# Reading the interface of a minibinder against PCu(A)C

The target is the copper chaperone PCu(A)C from Sphaerotilus natans: MSLKHSLRALVACTALFTATGAALAQVTVKDPWVRATVAQQKATGAFMQITSTEPVRLVEAKSAAAKIVEIHEMRMEGDRMMMKAIDALDIVPGRALELKPGSYHVMLIDVVKPVNAGDKVPLTLVIEGRDGKRSAVEVSAEARAMNAARPAAAAPEHKHQH

The starting design is a 66-residue minibinder: NKELEKLQKEFEKEIDKLNKELNKLKKKGKKPEQREVFDEQYFLIYKYEIMFEKLGKKLEKEEKQQ

The site spans target strands bearing Phe47, Met74, Met81, Met83 and His105, with loops at Val38–Lys42, Pro101–Gly102 and Met146–Ala149. The binder meets it with two helices. All structures and binding outcomes here come from computer models and are not measurements.

## Step 1: F11L

Should F11L be avoided?

Result: No, it boosts predicted binding, and the edit enters the running best.

Leucine on the first helix rests against the target's Val38 and Met146, just as phenylalanine does. A smaller hydrophobic group may fit more comfortably, though these unchanged partners do not explain the gain.

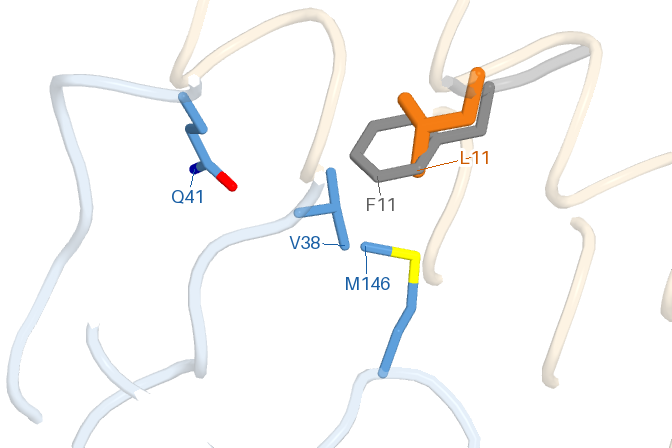
F11L beside target Val38, Gln41 and Met146, with the old side chain gray, the new one orange and target residues blue. Throughout, dashed lines are the polar contacts of just the one model drawn; the description keeps to bonds found in a majority of the models.

## Step 2: I45V/Y48H

Is the interaction likely to be reinforced by I45V/Y48H?

Result: No, predicted binding is about level, so the running best stands.

On the second helix, valine keeps isoleucine's contacts with target Arg35 and Met146 but no longer reaches target Gln41. Position 48 only grazes Met146 with either ring. Neither position appears to need its full bulk.

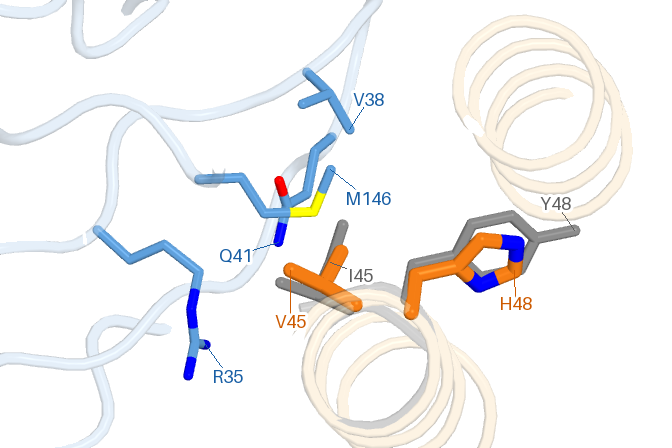
I45V/Y48H with target Arg35, Val38, Gln41 and Met146.

## Step 3: E63A

What verdict would you give E63A?

Result: Neutral; computed binding is flat, and the edit is left behind.

Near the binder's C-terminus, neither glutamate nor alanine makes lasting contact with the target, which probably explains why the charge is dispensable.

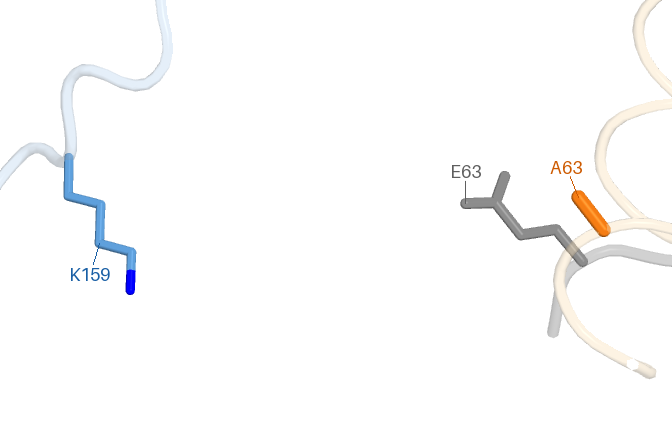
E63A with target Lys159.

## Step 4: N19Q

With N19Q, would the binder hold the target more firmly?

Result: No, about as firmly as before in the model, so Asn19 stays.

The binder's Asn19 hydrogen-bonds to the backbone of target Gln40. The longer glutamine still lies against Gln40 but loses that bond, suggesting that the bond contributes little.

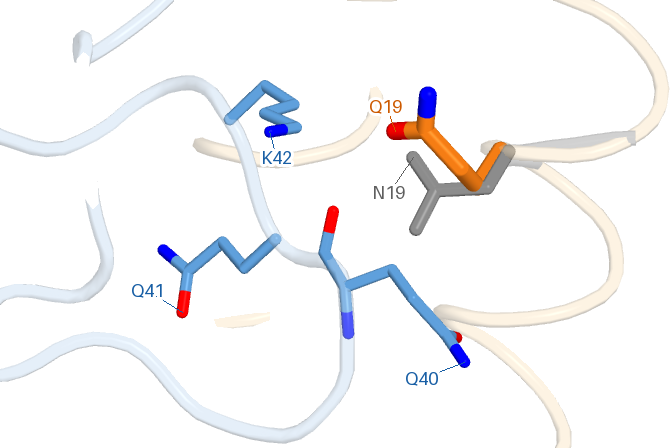
N19Q with target Gln40, Gln41 and Lys42.

## Step 5: I15V/F43R/Y46R/E49Q

Should I15V/F43R/Y46R/E49Q be avoided?

Result: Yes, predicted binding drops sharply, and the set is discarded.

The variant cannot be placed reliably. In the running best, Phe43 and Tyr46 cover target Met74 and its neighbours, Glu49 pairs with target Arg35, and Ile15 touches target Ala39 and Gln41. Charged arginines plausibly suit the methionine-rich surface poorly, but no edit is isolated.

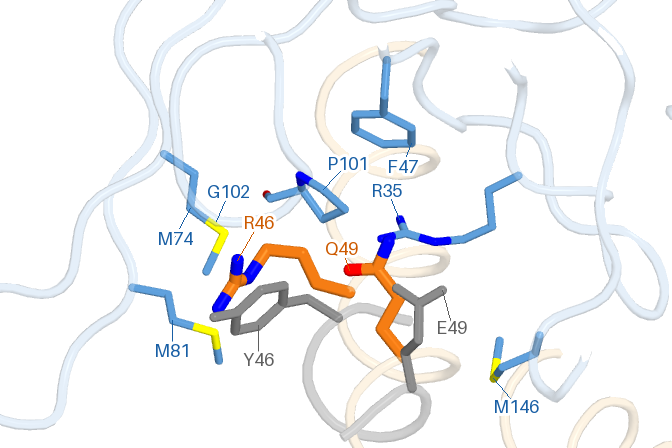
E49Q and Y46R, overlaid on the earlier pose, with target Arg35, Met74, Pro101 and Met146.

## Step 6: I15V/N19Q/L22F/F43L

Is the interaction likely to be reinforced by I15V/N19Q/L22F/F43L?

Result: No, it is predicted to weaken, and the running best is unchanged.

Leucine at 43 keeps target Met74 and Met83 but loses Met81 and Met82. Phe22 gives up leucine's contact with target Lys42, and binder Lys26 loses its salt bridge to target Asp110. Val15 retains its partners and N19Q is neutral alone, so suspicion falls on positions 22 and 43.

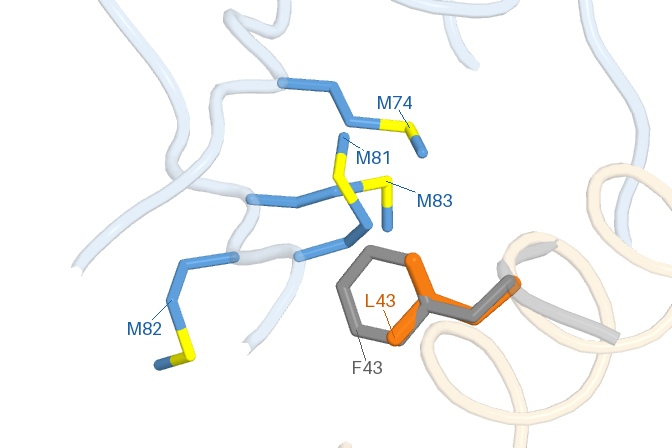
F43L with target Met74, Met81, Met82 and Met83.

## Step 7: L4K/L11K/L22R/R35I

What verdict would you give L4K/L11K/L22R/R35I?

Result: Strongly unfavourable; predicted binding plunges, and nothing is kept.

No dependable pose emerges. Leu4 hardly reaches the target, but the other edits put positive charge beside target Val38 and Lys42 and remove binder Arg35's salt bridge to target Glu70. Any of these could be costly.

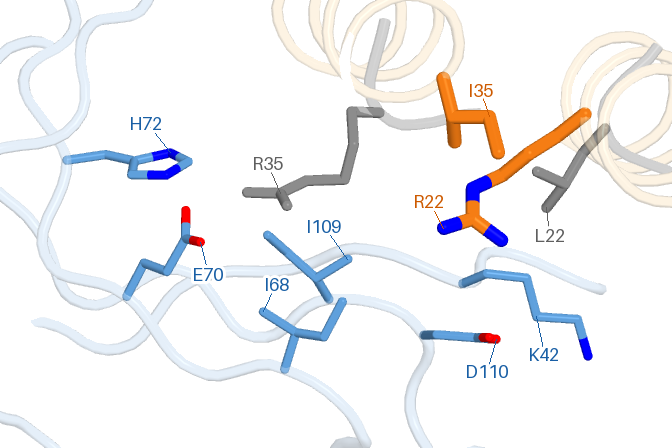
R35I and L22R, overlaid on the earlier pose, with target Lys42, Glu70 and Asp110.

## Step 8: E12Y/F38L

With E12Y/F38L, would the binder hold on more firmly?

Result: No, much less firmly by prediction, so the pair is dropped.

The binder's Phe38 spans target Lys42, Ala43, Ile109 and Asp110. Leucine falls short of Ile109 and Asp110, and binder Tyr42 loses target Phe47. Position 12 touches target Ala39 either way, making the missing ring the likelier cause.

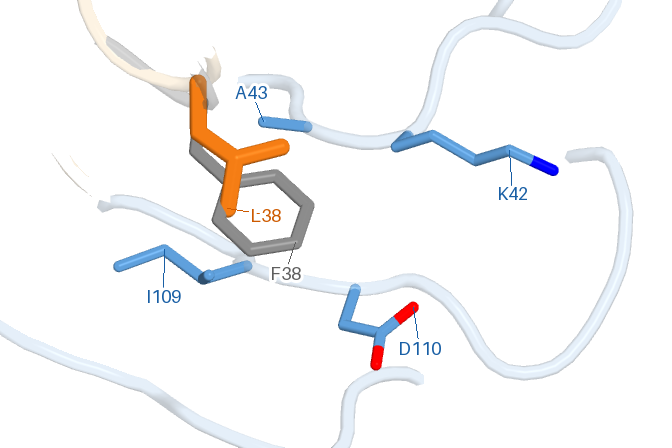
F38L with target Lys42, Ala43, Ile109 and Asp110.

## Step 9: G56F

Should G56F be avoided?

Result: Not necessarily; it is predicted to be neutral, and the running best keeps glycine.

Glycine makes no stable contact from this part of the second helix, whereas phenylalanine reaches target Asn147. An added contact need not improve a design.

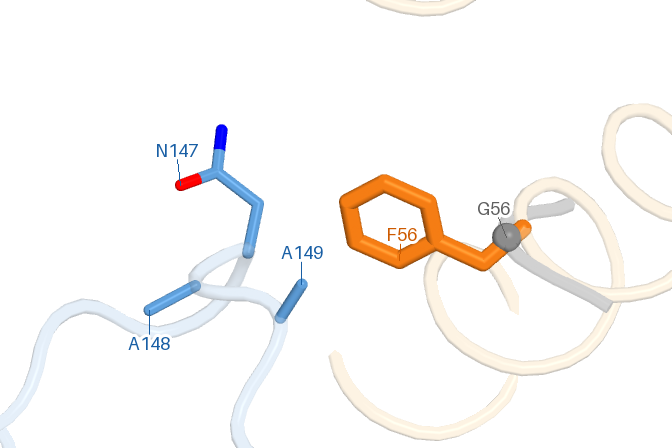
G56F with target Asn147, Ala148 and Ala149.

## Step 10: F38Q/F52T

Is the interaction likely to be reinforced by F38Q/F52T?

Result: No, it is predicted to be badly undermined, and both phenylalanines stay.

Polar Gln38 merely brushes target Met107, Ile109 and Asp110, while Thr52 keeps target Asn147 but loses Met146. Binder Leu22 and Gln41 also let go of target Lys42. Lost hydrophobic cover at either position could be responsible.

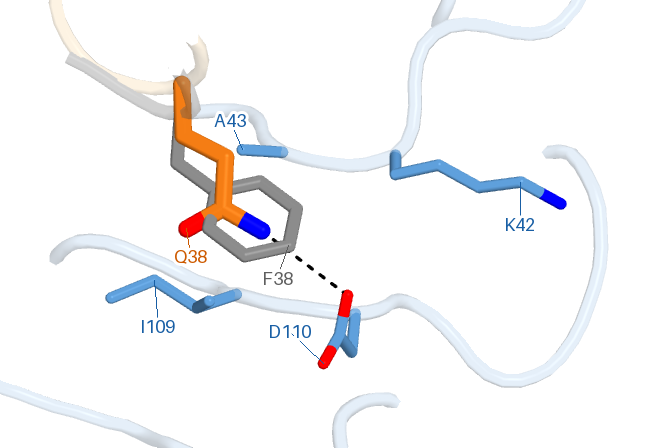
F38Q with target Lys42, Ala43, Ile109 and Asp110.

## Step 11: I45A/E49S

What verdict would you give I45A/E49S?

Result: Favourable; predicted binding goes up, and both edits join the running best.

Ala45 keeps target Met146 while releasing target Arg35 and Gln41. Ser49 replaces the salt bridge to that arginine with a hydrogen bond. Binder Tyr42 now also meets target Thr44 and Gly45, and Phe43 trades target Met82 and Met83 for Met76. Smaller side chains may let the helix settle better, although neither edit earns the credit alone.

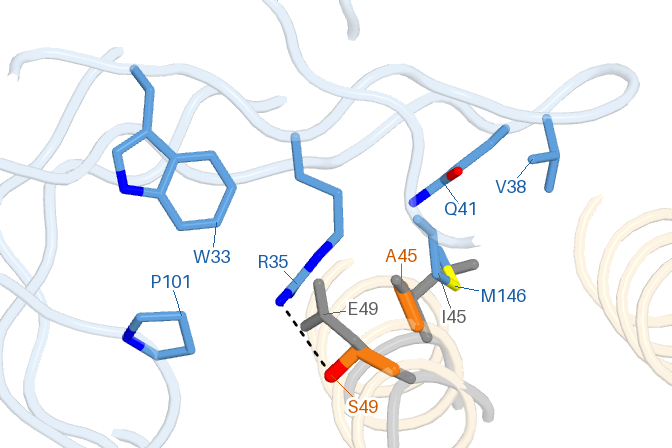
E49S and I45A with target Arg35, Gln41 and Met146.

## Step 12: Q8M/E12D/D39E/Q41I

With Q8M/E12D/D39E/Q41I, would the binder hold on more firmly?

Result: No, the modelled hold is far weaker, and the set is rejected.

The pose is too uncertain to read. Isoleucine cannot make binder Gln41's hydrogen bonds to the backbone of target Lys42 and Ala43, and its branched shape may fit awkwardly. Binder Asp39 on target Met83, Glu12 on Ala39 and the peripheral Gln8 change too, leaving the cause open.

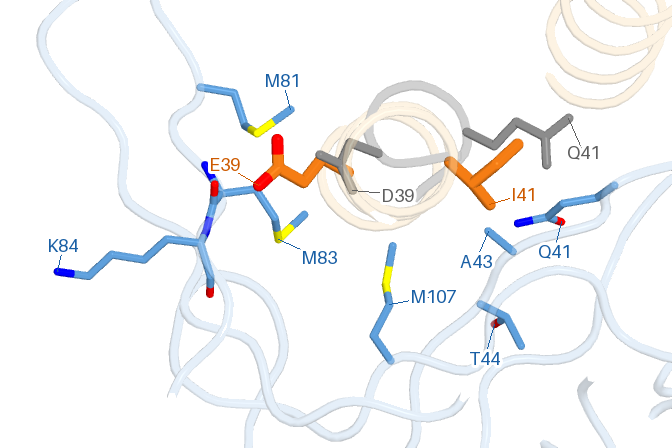
Q41I and D39E, overlaid on the earlier pose, with target Gln41, Ala43 and Met83.

## Step 13: E60Q

Should E60Q be avoided?

Result: Not necessarily; predicted binding hardly moves, and Glu60 remains.

Neither the acid nor the amide engages the target consistently. Like position 63, this part of the binder seems to lie outside the working interface.

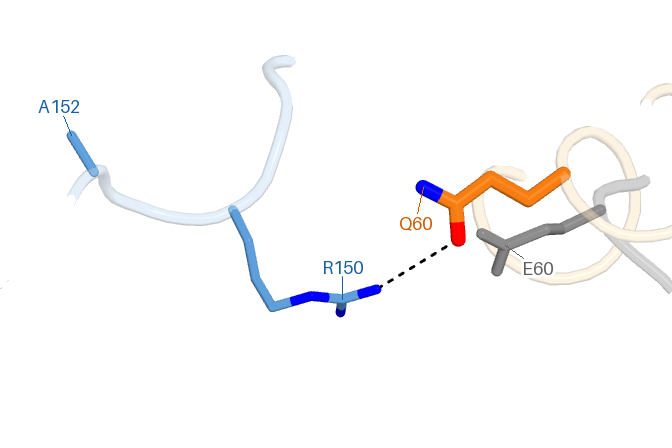
E60Q with target Arg150 and Ala152.

## Step 14: I15M/D16A/Q41M/G56F

Is the interaction likely to be reinforced by I15M/D16A/Q41M/G56F?

Result: Yes, the model finds it reinforced, and this becomes the running best.

Met15 adds target Val38 to its contact with target Gln41, while position 16 stays marginal. Binder Met41 lies against target Gln41 and Lys42 without glutamine's backbone hydrogen bonds, so losing those bonds is unlikely to explain step 12 by itself. Phe56 now covers target Asn147, Ala148 and Ala149, more than in step 9. Broader packing may account for the gain, which belongs to the whole set.

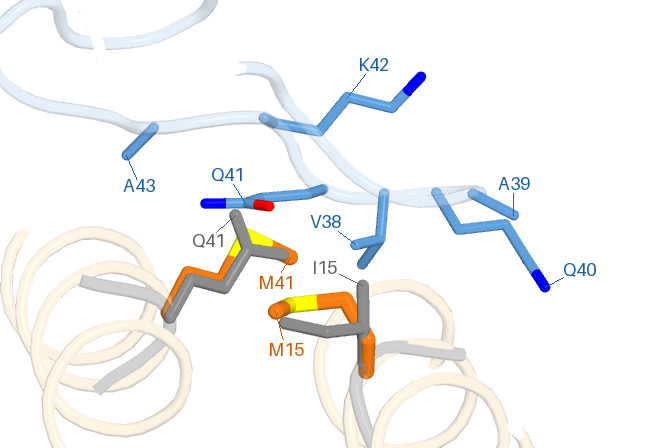
Q41M and I15M with target Val38, Gln41, Lys42 and Ala43.

## Step 15: N19Y/D39N/M41A/F43H

What verdict would you give N19Y/D39N/M41A/F43H?

Result: Very unfavourable; computed binding falls steeply, and none is retained.

The model finds no trustworthy placement. Alanine removes most of the side chain lying against target Gln41 and Lys42, and histidine offers a more polar ring to target Met74, Met76 and Met81. The residues facing target Gln40 and Met83 also change, so blame cannot be assigned.

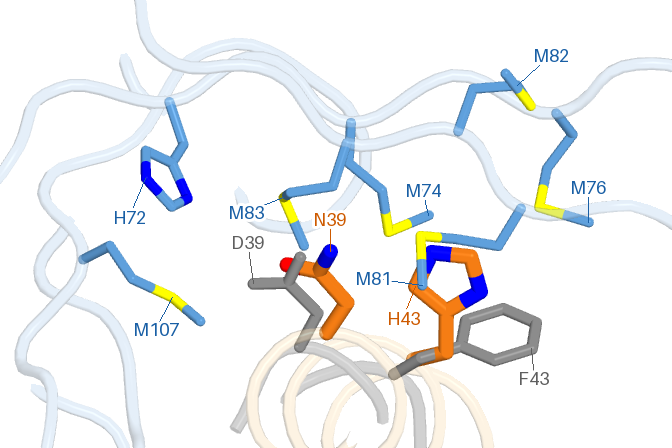
F43H and D39N, overlaid on the earlier pose, with target Met74, Met76, Met81 and Met83.

## Step 16: M15W/F38L

With M15W/F38L, would the binder hold on more firmly?

Result: No, far less firmly in the prediction, so the running best stands.

This variant has no convincing pose. Tryptophan may crowd target Val38 and Gln41, where flexible methionine fits. F38L again accompanies a large loss, which adds to the case for a ring beside target Ile109 without isolating it.

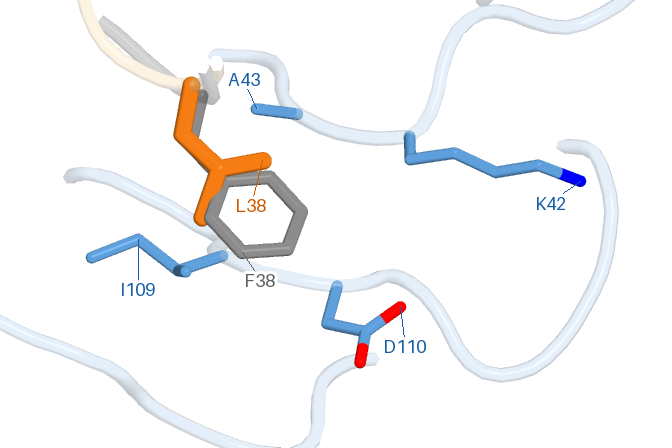
F38L, overlaid on the earlier pose, with target Lys42, Ala43, Ile109 and Asp110.

## Step 17: L11Y/F38Y

Should L11Y/F38Y be avoided?

Result: Not necessarily; the pair is neutral in the model and is not carried forward.

Tyr38 preserves all of phenylalanine's partners, consistent with the ring being what matters. Tyr11 keeps target Val38 and Met146 and adds a hydrogen bond to target Gln41. Position 11 thus accommodates an aromatic group, despite leucine's advantage in step 1.

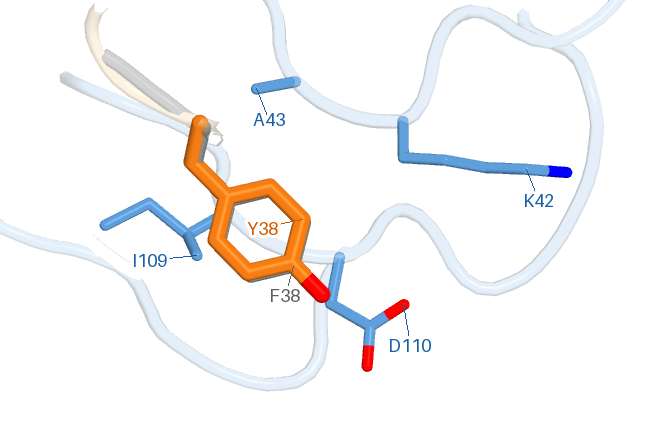
F38Y with target Lys42, Ala43, Ile109 and Asp110.

## Step 18: A16T/R35H

Is the interaction likely to be reinforced by A16T/R35H?

Result: No, predicted binding is greatly weakened, and the pair is set aside.

Shorter and mostly uncharged, histidine loses binder Arg35's salt bridge to target Glu70. The pose shifts, separating binder Phe43 from target Met76 and breaking Ser49's hydrogen bond to target Arg35. Position 16 scarcely meets the target with either residue, so the lost salt bridge is the likelier explanation.

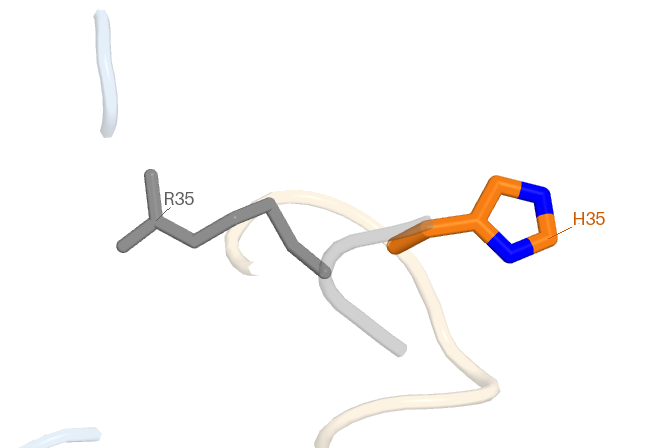
R35H, with the old binder overlaid on the new pose and no target residue near enough to draw.

## What this target wants

The best design comes from step 14 and carries F11L/I15M/D16A/Q41M/I45A/E49S/G56F. It is predicted to bind far better than the start, with a confidently modelled interface.

Its sequence is: NKELEKLQKELEKEMAKLNKELNKLKKKGKKPEQREVFDEMYFLAYKYSIMFEKLFKKLEKEEKQQ

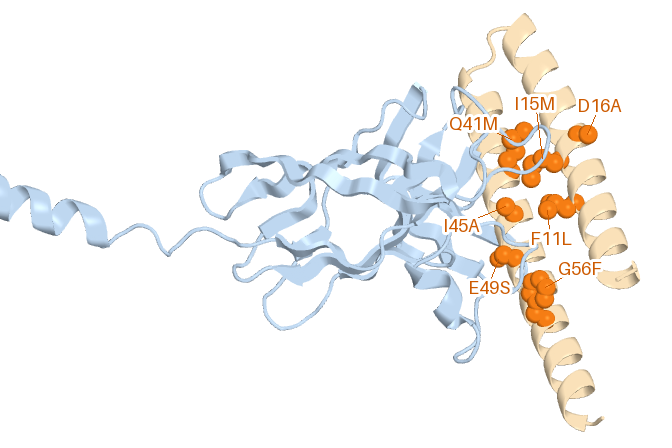
The final complex, with the target pale blue, the binder pale orange and side chains changed from the start as orange spheres.

The predictions favour an aromatic core on the binder's second helix. Position 38 takes phenylalanine or tyrosine against target Ile109, and Phe43 and Tyr46 cover the methionine-rich strands. Tyr42, never edited, packs among target Phe47, Met74 and Met107 and hydrogen-bonds to His105 and the Pro101 backbone.

Around that core, the models favour binder Leu11, Met15 and Met41 along the target's Val38–Lys42 loop, small residues at 45 and 49, and phenylalanines at 52 and 56 along the target's Met146–Ala149 loop. Binder Arg35 appears worth keeping opposite target Glu70, while charge at binder positions 60 and 63 makes little difference.

They disfavour smaller or non-aromatic residues at 38, replacements for Phe43 or Arg35, and new charges on hydrophobic contact positions. These warnings all come from combined edits, so they are firmer for the combinations than for any single residue.